We start with a 63-residue minibinder, three helices in all, sitting against a phosphotransferase from Alphaproteobacteria. Every structure and binding effect I describe is a prediction, and none has been measured.

Here is the target: MNKAAPSGAASGEVADARDGCPVRIRRPTFSSRAHHSRSTHVVECLDLIPSSRQEIVRHALAEAFGAGRMAARFRRLKGGVSGALICRVDIGERCYVLRVEPERTAVHHRRRGFACMTIAAAAGVAPAVHYADPVGGVAIMDFVDPRPLSEHPGNTAGLVRELGGLVNRLQSTPTFVPLDQPGDIVATVLATLDRSGLLARGLLDGHRENLARIRAAIPWTPCGLVSSHNDPNPRNLIFDGRRLWLIDWELAACNDPLFDLAIVTFELAATEDLAKVLCVAAGRTPSRSFLARLAVTRLLARLFYGGIALEALAAGPGAAPEHTIDGLTPAEFHRAVLEGRLAVDGPDIARAFGMMSLATFMRGVSEPGFDEVLAWARDAEAP

And here is the starting design: MRWIYEVLYQAALKKGKRLIEKGASDDEIDKYKEWANELLKKLGEDPFKNLEEFKEEARKVKL

A model of the two together, with the target as the first chain:
Amino acid sequence: MNKAAPSGAASGEVADARDGCPVRIRRPTFSSRAHHSRSTHVVECLDLIPSSRQEIVRHALAEAFGAGRMAARFRRLKGGVSGALICRVDIGERCYVLRVEPERTAVHHRRRGFACMTIAAAAGVAPAVHYADPVGGVAIMDFVDPRPLSEHPGNTAGLVRELGGLVNRLQSTPTFVPLDQPGDIVATVLATLDRSGLLARGLLDGHRENLARIRAAIPWTPCGLVSSHNDPNPRNLIFDGRRLWLIDWELAACNDPLFDLAIVTFELAATEDLAKVLCVAAGRTPSRSFLARLAVTRLLARLFYGGIALEALAAGPGAAPEHTIDGLTPAEFHRAVLEGRLAVDGPDIARAFGMMSLATFMRGVSEPGFDEVLAWARDAEAP
Amino acid sequence: MRWIYEVLYQAALKKGKRLIEKGASDDEIDKYKEWANELLKKLGEDPFKNLEEFKEEARKVKL
């Protein structure tokens, strides 16, 4: 479970895991020259694993690979402070990822994420899962060695085409369980943000009115929901030199079939031509009506993510009400992050992301011709 | 979108640490424990049980 992160991010912890420091069961230094002997039991080499979690990890490794027959090398990839511990585990010539959730993680949330990941892996969308214990919070899956997405042999169009194929395959799996809050999640997030007091009274009236306008044309429905990743951005893709994989299934649930496609169009399939490539690869006809529905769904996704980010910020102490929504455009936001003008390790990036998203929604619904786009979107076949 | 919750959670810990170092009141520090707990809930993790548990974790972060 490796995350492919763009270079230039403020966090450098990924680079600290580059050296494979094997965790070896105690063996005599003088007899260690047999490079091919891998008979040492893995569970004895767990120094990277918190002591409280070592027994459950030993059990997982024994179940996945057999007791008493393995020499394994461990290397931390990420985590251990506030979230899951992610380790690379090398056993013979095979490489795996060991994910250990914090001991206190709620079992219900682990059950959903592990179930979705397992379904996606069976469909060849996510790396293969060799062990998953949602009660214990331990999973073992294939290690996928990341290459830059720019090295994809089909360039951007080929990358988008392959990703569309993965989304199509995901949507054909047994439908994921719903998120924790049933109903129209966009409407719920917007209402919660409005009640939070972060934004001055009346500031969200336009958002609320335009969401109602969209929902009059395209009513929310629990029918036709599909398995959805809910966050298929470039950081959750791995290109391994041969193919693409989707990772990080913690937000996965059933959802509108256009939602994942809309998110892909934010960065990777951001032109009309690339959006058409994506739609065809996902098994959709990119008619005017379908592309209009996708465009409206992009705005709904902006509203959803903006609301989530600002709601999370609003829960913090001492926030004075905001009196304007002066969000950067998406391009300006990405440039500010890349150029280091926006701190990525504090609340400023969450605020900027939220304001960018809310402003992008309002700009989109205010464009000349939006009524016509909405009319075309209404005429599209139901997903 | 987990990244939003993760970034804000770290921010709550950093603000908690700064308040601890300045000798701020337990009431002030507790507001950041409460914020961290809301973010942990979104992340699917159990809340800090008490203020001292939060303080221990906050002291570990790099400012």

The binder's first helix lays W3, I4, Y5 and L8 on a largely nonpolar, helical patch of the target that includes I308, A309, A312, I349 and F353. From the second helix, Y32 and W35 meet the target around P317. The binder loop that follows reaches a more polar area, where its E45 and D46 lie against the target's S82, P102 and R104. Each trial makes one replacement in the best design so far, which I'll call the parent sequence, and is compared with it.

The first trial is K14→L. In the binder's first helix, K14 forms a salt bridge with the target's D345. When binding is evaluated, the replacement is predicted to hurt it. Leucine finds no lasting partner on the target, and the binder shifts, with its E45 now hydrogen bonding to the target's backbone at V81 and S82. Plausibly, the charge pair helps to position this end of the helix. We keep K14.

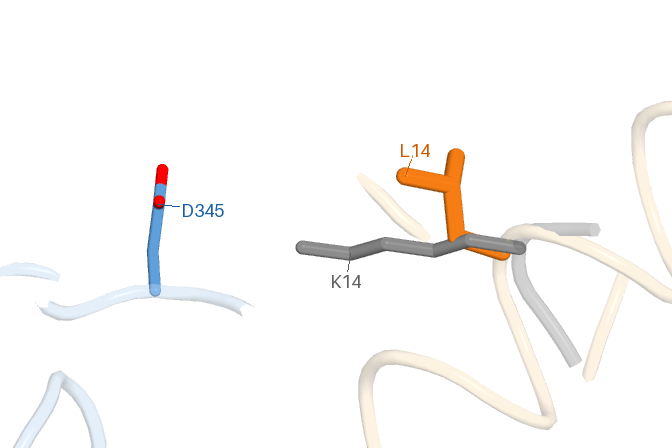
K14→L beside the target's D345, with the old side chain in gray, the new one in orange and target residues in blue. Dashes in these pictures mark polar contacts in a single prediction; a bond that most other predictions lack is treated as absent in the text.

Next is Y5→D, also in the first helix, where the tyrosine rests on the target's I308 and A312. This variant's predicted affinity decreases sharply. The binder can no longer be placed on the target with any certainty, so I have no new contacts to describe. My inference is that a short, charged side chain is a poor substitute for a ring here, since it is costly to take out of water and covers little of the nonpolar surface.

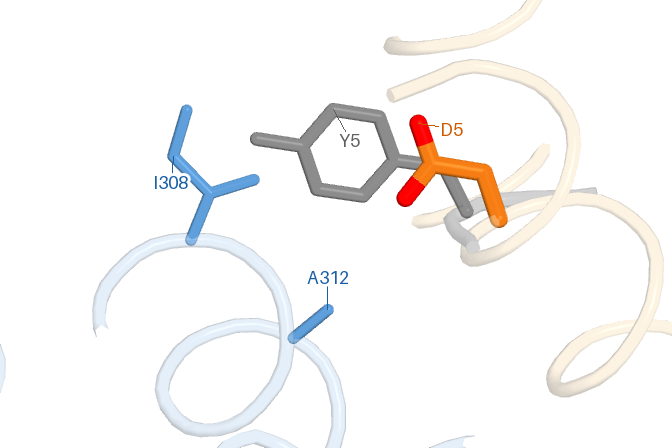
Y5→D, with the target's I308 and A312.

In the second helix, Y32→G replaces a tyrosine that lies against the target's P317. Here's my read of the prediction: probably a large loss in affinity. Glycine keeps no consistent contact with the target, and a new salt bridge from the binder's D46 to the target's R110 does not make up for it. Aromatic rings stack well on proline, and glycine tends to loosen helices, so both effects may contribute.

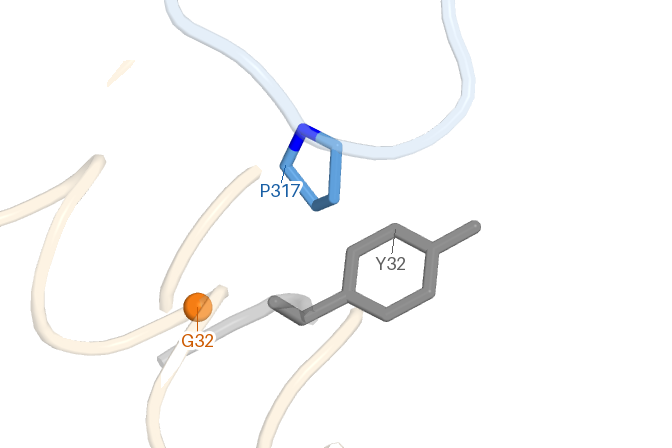
Y32→G next to the target's P317.

Now we move to the binder's loop for E45→M. The glutamate sits against the target's S82 and P102. After this replacement, the binder is expected to bind tighter. Methionine keeps those neighbors and also reaches the target's R104 and T105, while the binder's P47 and F48 both engage R104. The binder's K14 loses its salt bridge along the way. A flexible, nonpolar chain probably suits a position where the glutamate was packing without a charge partner. M45 goes into the parent sequence.

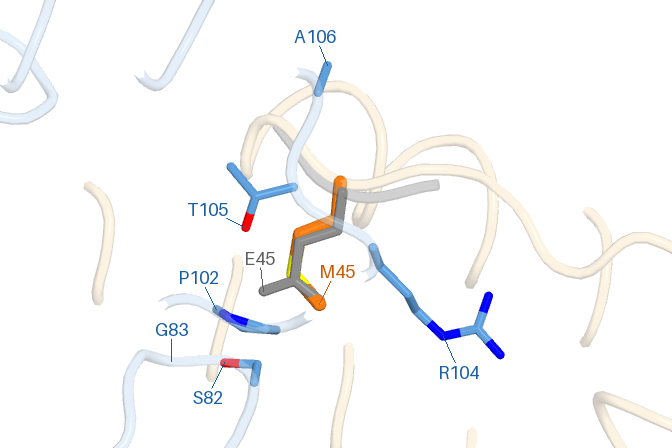
E45→M among the target's S82, P102, R104 and T105.

Back in the first helix, we have W3→S. In the current parent sequence, the tryptophan touches the target's P22, I349 and F353. The prediction is that W3→S strongly disfavors complex formation. Serine only grazes the target's R235, and the binder's M1 loses its backbone hydrogen bond to the target's D231. Most likely, a small polar group cannot cover the hydrophobic surface that the indole ring did.

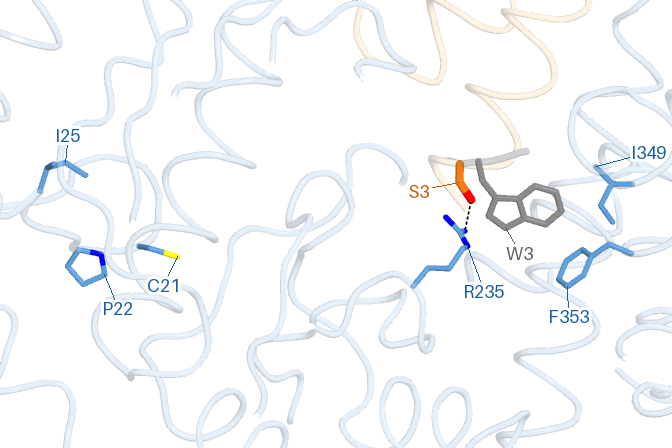
W3→S, with the target's P22, R235, I349 and F353.

With L39→F we change a second-helix leucine that only brushes the target's A312. Evaluated by computation, this replacement hurts binding badly. Phenylalanine does make fuller contact with A312, and the binder's K14 regains its salt bridge, while its P47 loses a backbone hydrogen bond to the target's R104. Those contacts don't explain so large a drop. The ring might crowd the binder's own helices, but that is a guess.

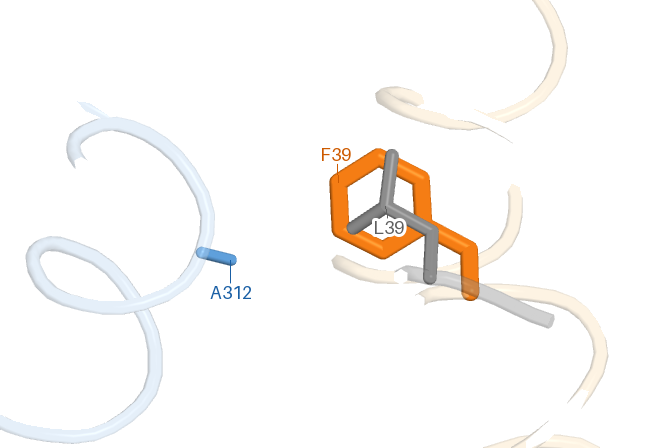
L39→F beside the target's A312.

In the loop, D46→V changes a residue that leans on the target's R104 and hydrogen bonds to it through the binder's backbone. The variant's modelled affinity is roughly maintained. Valine preserves both the packing and the hydrogen bonds, which makes sense for bonds made by main-chain atoms. Apparently the negative charge adds little, even beside an arginine. The parent sequence stays as it is.

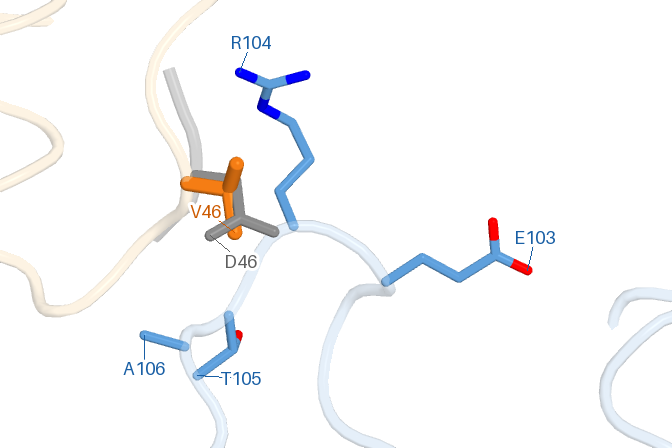
D46→V along the target's loop from E103 to A106.

Then comes E38→T, at a second-helix glutamate in only glancing contact with the target's A315. My read here is that there is probably no real difference in predicted affinity. Threonine skims A315 just as lightly. Neither side chain seems to contribute much to the interface, and the replacement is not carried forward.

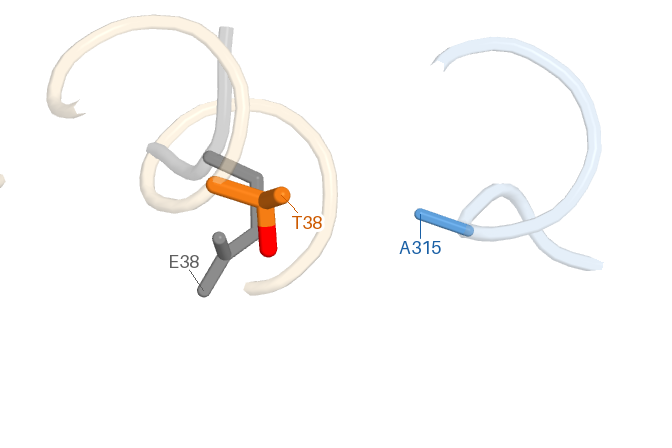
E38→T near the target's A315.

At the very start of the binder we try M1→T. Methionine nestles against the target's Y305, I308 and F353, and its backbone hydrogen bonds to the target's D231. After M1→T, the modelled binder likely binds more loosely. Of those partners, threonine retains only Y305. A short, branched side chain presumably cannot reach across this hydrophobic cluster the way methionine does.

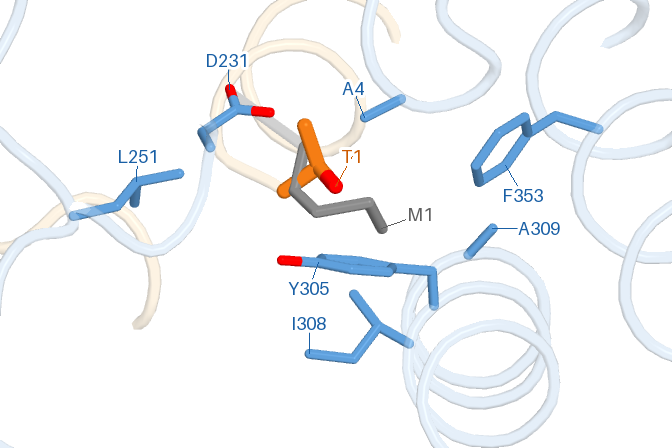
M1→T, with the target's D231, Y305, I308 and F353.

We return to the loop with D46→H. The aspartate, you'll recall, lies against the target's R104 and holds it with backbone hydrogen bonds. By the prediction, D46→H likely favors complex formation. Histidine keeps all of that and also rests on the target's A106. Because valine removed the charge without a benefit, I take the added contact to be the likelier cause. The parent sequence now carries M45 and H46.

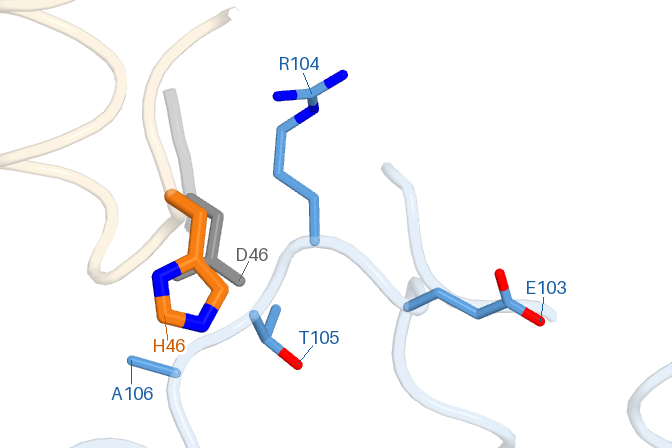
D46→H, with the target's E103, R104, T105 and A106.

Now consider M1→D. In this parent sequence, the methionine still contacts the target's Y305, I308 and F353. Binding is computed for the replacement, and it suffers. Aspartate holds on to Y305 alone and puts a negative charge near the target's D231. Repulsion may play a part, but threonine also did worse without any charge, so the common thread seems to be the lost packing on I308 and F353.

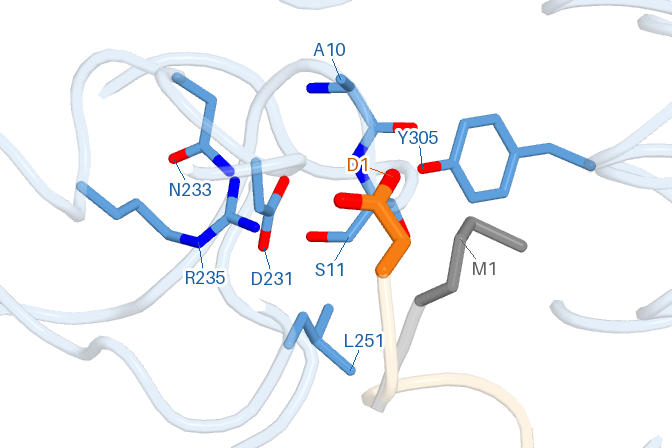
M1→D near the target's D231, R235 and Y305.

M45→Y changes the loop methionine, which lies across the target's P102, R104 and T105. The variant's expected affinity decreases. Tyrosine keeps P102 and T105 and gains a hydrogen bond to the target's E101, but it lets go of R104, and the binder's H46 loses a backbone hydrogen bond to that arginine too. Neither glutamate nor tyrosine reaches R104 from this position, which suggests that methionine's advantage lies in fitting against it. M45 stays.

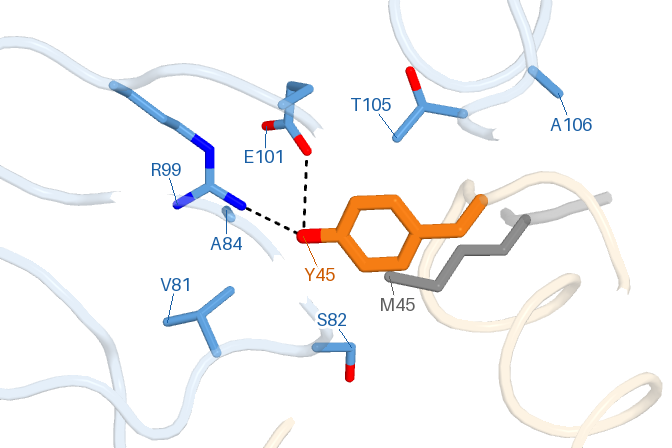
M45→Y, with the target's S82, R99, E101 and T105.

L39→F comes up again, now with H46 in the parent sequence. The leucine still makes only faint contact with the target's A312. I read this one as probably a large loss in predicted affinity. Phenylalanine again settles on A312, and this time the binder's Y5 loses its contact with that residue. The rings may compete for space, although that contact wasn't lost in the earlier trial, so the cause remains unclear. In both backgrounds, a fuller contact comes with a much poorer prediction.

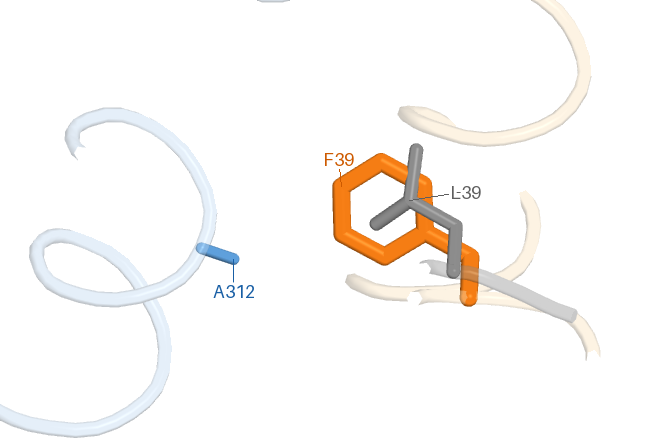
L39→F in the H46 background, with the target's A312.

One position earlier in the helix is E38→W, where the glutamate hardly reaches the target's A315. With this replacement, the binder is predicted to bind tighter. Tryptophan spreads over the target's E311, A312 and A315, and the salt bridge from the binder's K14 to the target's D345 returns. Threonine made no real difference here, so the gain probably comes from a ring large enough to cover the target's helix, more than from removing the charge. W38 joins the parent sequence.

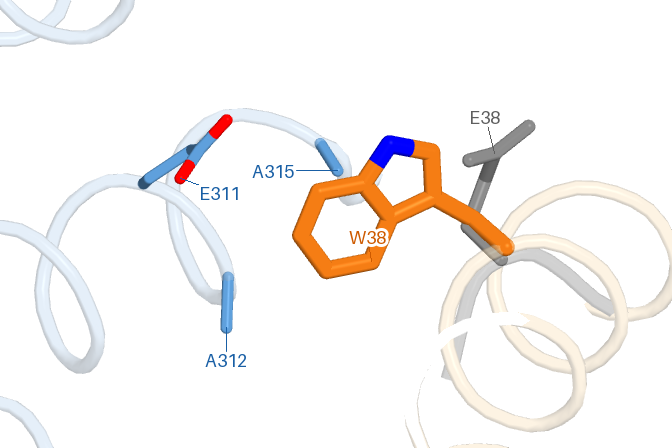
E38→W, with the target's E311, A312 and A315.

In the loop we try H46→N. Histidine touches the target's R104 and A106, with backbone hydrogen bonds to R104. The replacement is expected to leave complex formation about unaffected. Asparagine keeps those bonds and the A106 contact, and trades packing on R104 for a hydrogen bond to its backbone. This fits our earlier inference, since histidine and asparagine both reach A106, while aspartate and valine do not. H46 is retained.

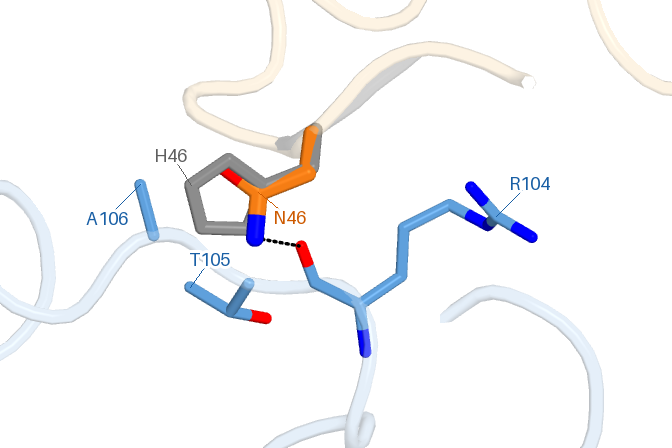
H46→N beside the target's R104, T105 and A106.

So the best design overall is E38→W/E45→M/D46→H. It is predicted to bind far better than the starting design, and its interface is modelled with confidence.

Here is its sequence: MRWIYEVLYQAALKKGKRLIEKGASDDEIDKYKEWANWLLKKLGMHPFKNLEEFKEEARKVKL

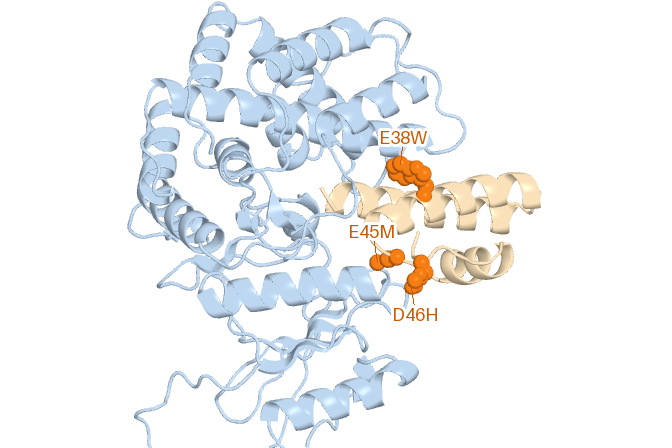
The whole final complex, with the target in pale blue, the binder in pale orange and the side chains of E38→W/E45→M/D46→H as orange spheres.

What does this target want from a binder? On its helical patch, the predictions favor large hydrophobic side chains. That means a long, flexible one at binder position 1 for the target's Y305 and F353, and aromatic rings at position 3 for I349 and F353 and at position 5 for I308 and A312. From the second helix, they favor a ring at position 32 against the target's P317 and a broad one at 38 across E311, A312 and A315. The binder's I4, L8 and W35 share this surface, though no trial tests them. At the edge, lysine at 14 is preferred to leucine, even though its salt bridge with the target's D345 comes and goes.

Around the target's R104, the predictions favor a binder loop that hydrogen bonds through its backbone, with a pliable methionine at 45 and a residue at 46 that reaches the target's A106, either histidine or asparagine.

They disfavor trading the big side chains at binder positions 1, 3, 5 and 32 for small or acidic ones. Added bulk has to suit its site as well: the predictions reward it at 38, but go against tyrosine at 45 and strongly against phenylalanine at 39.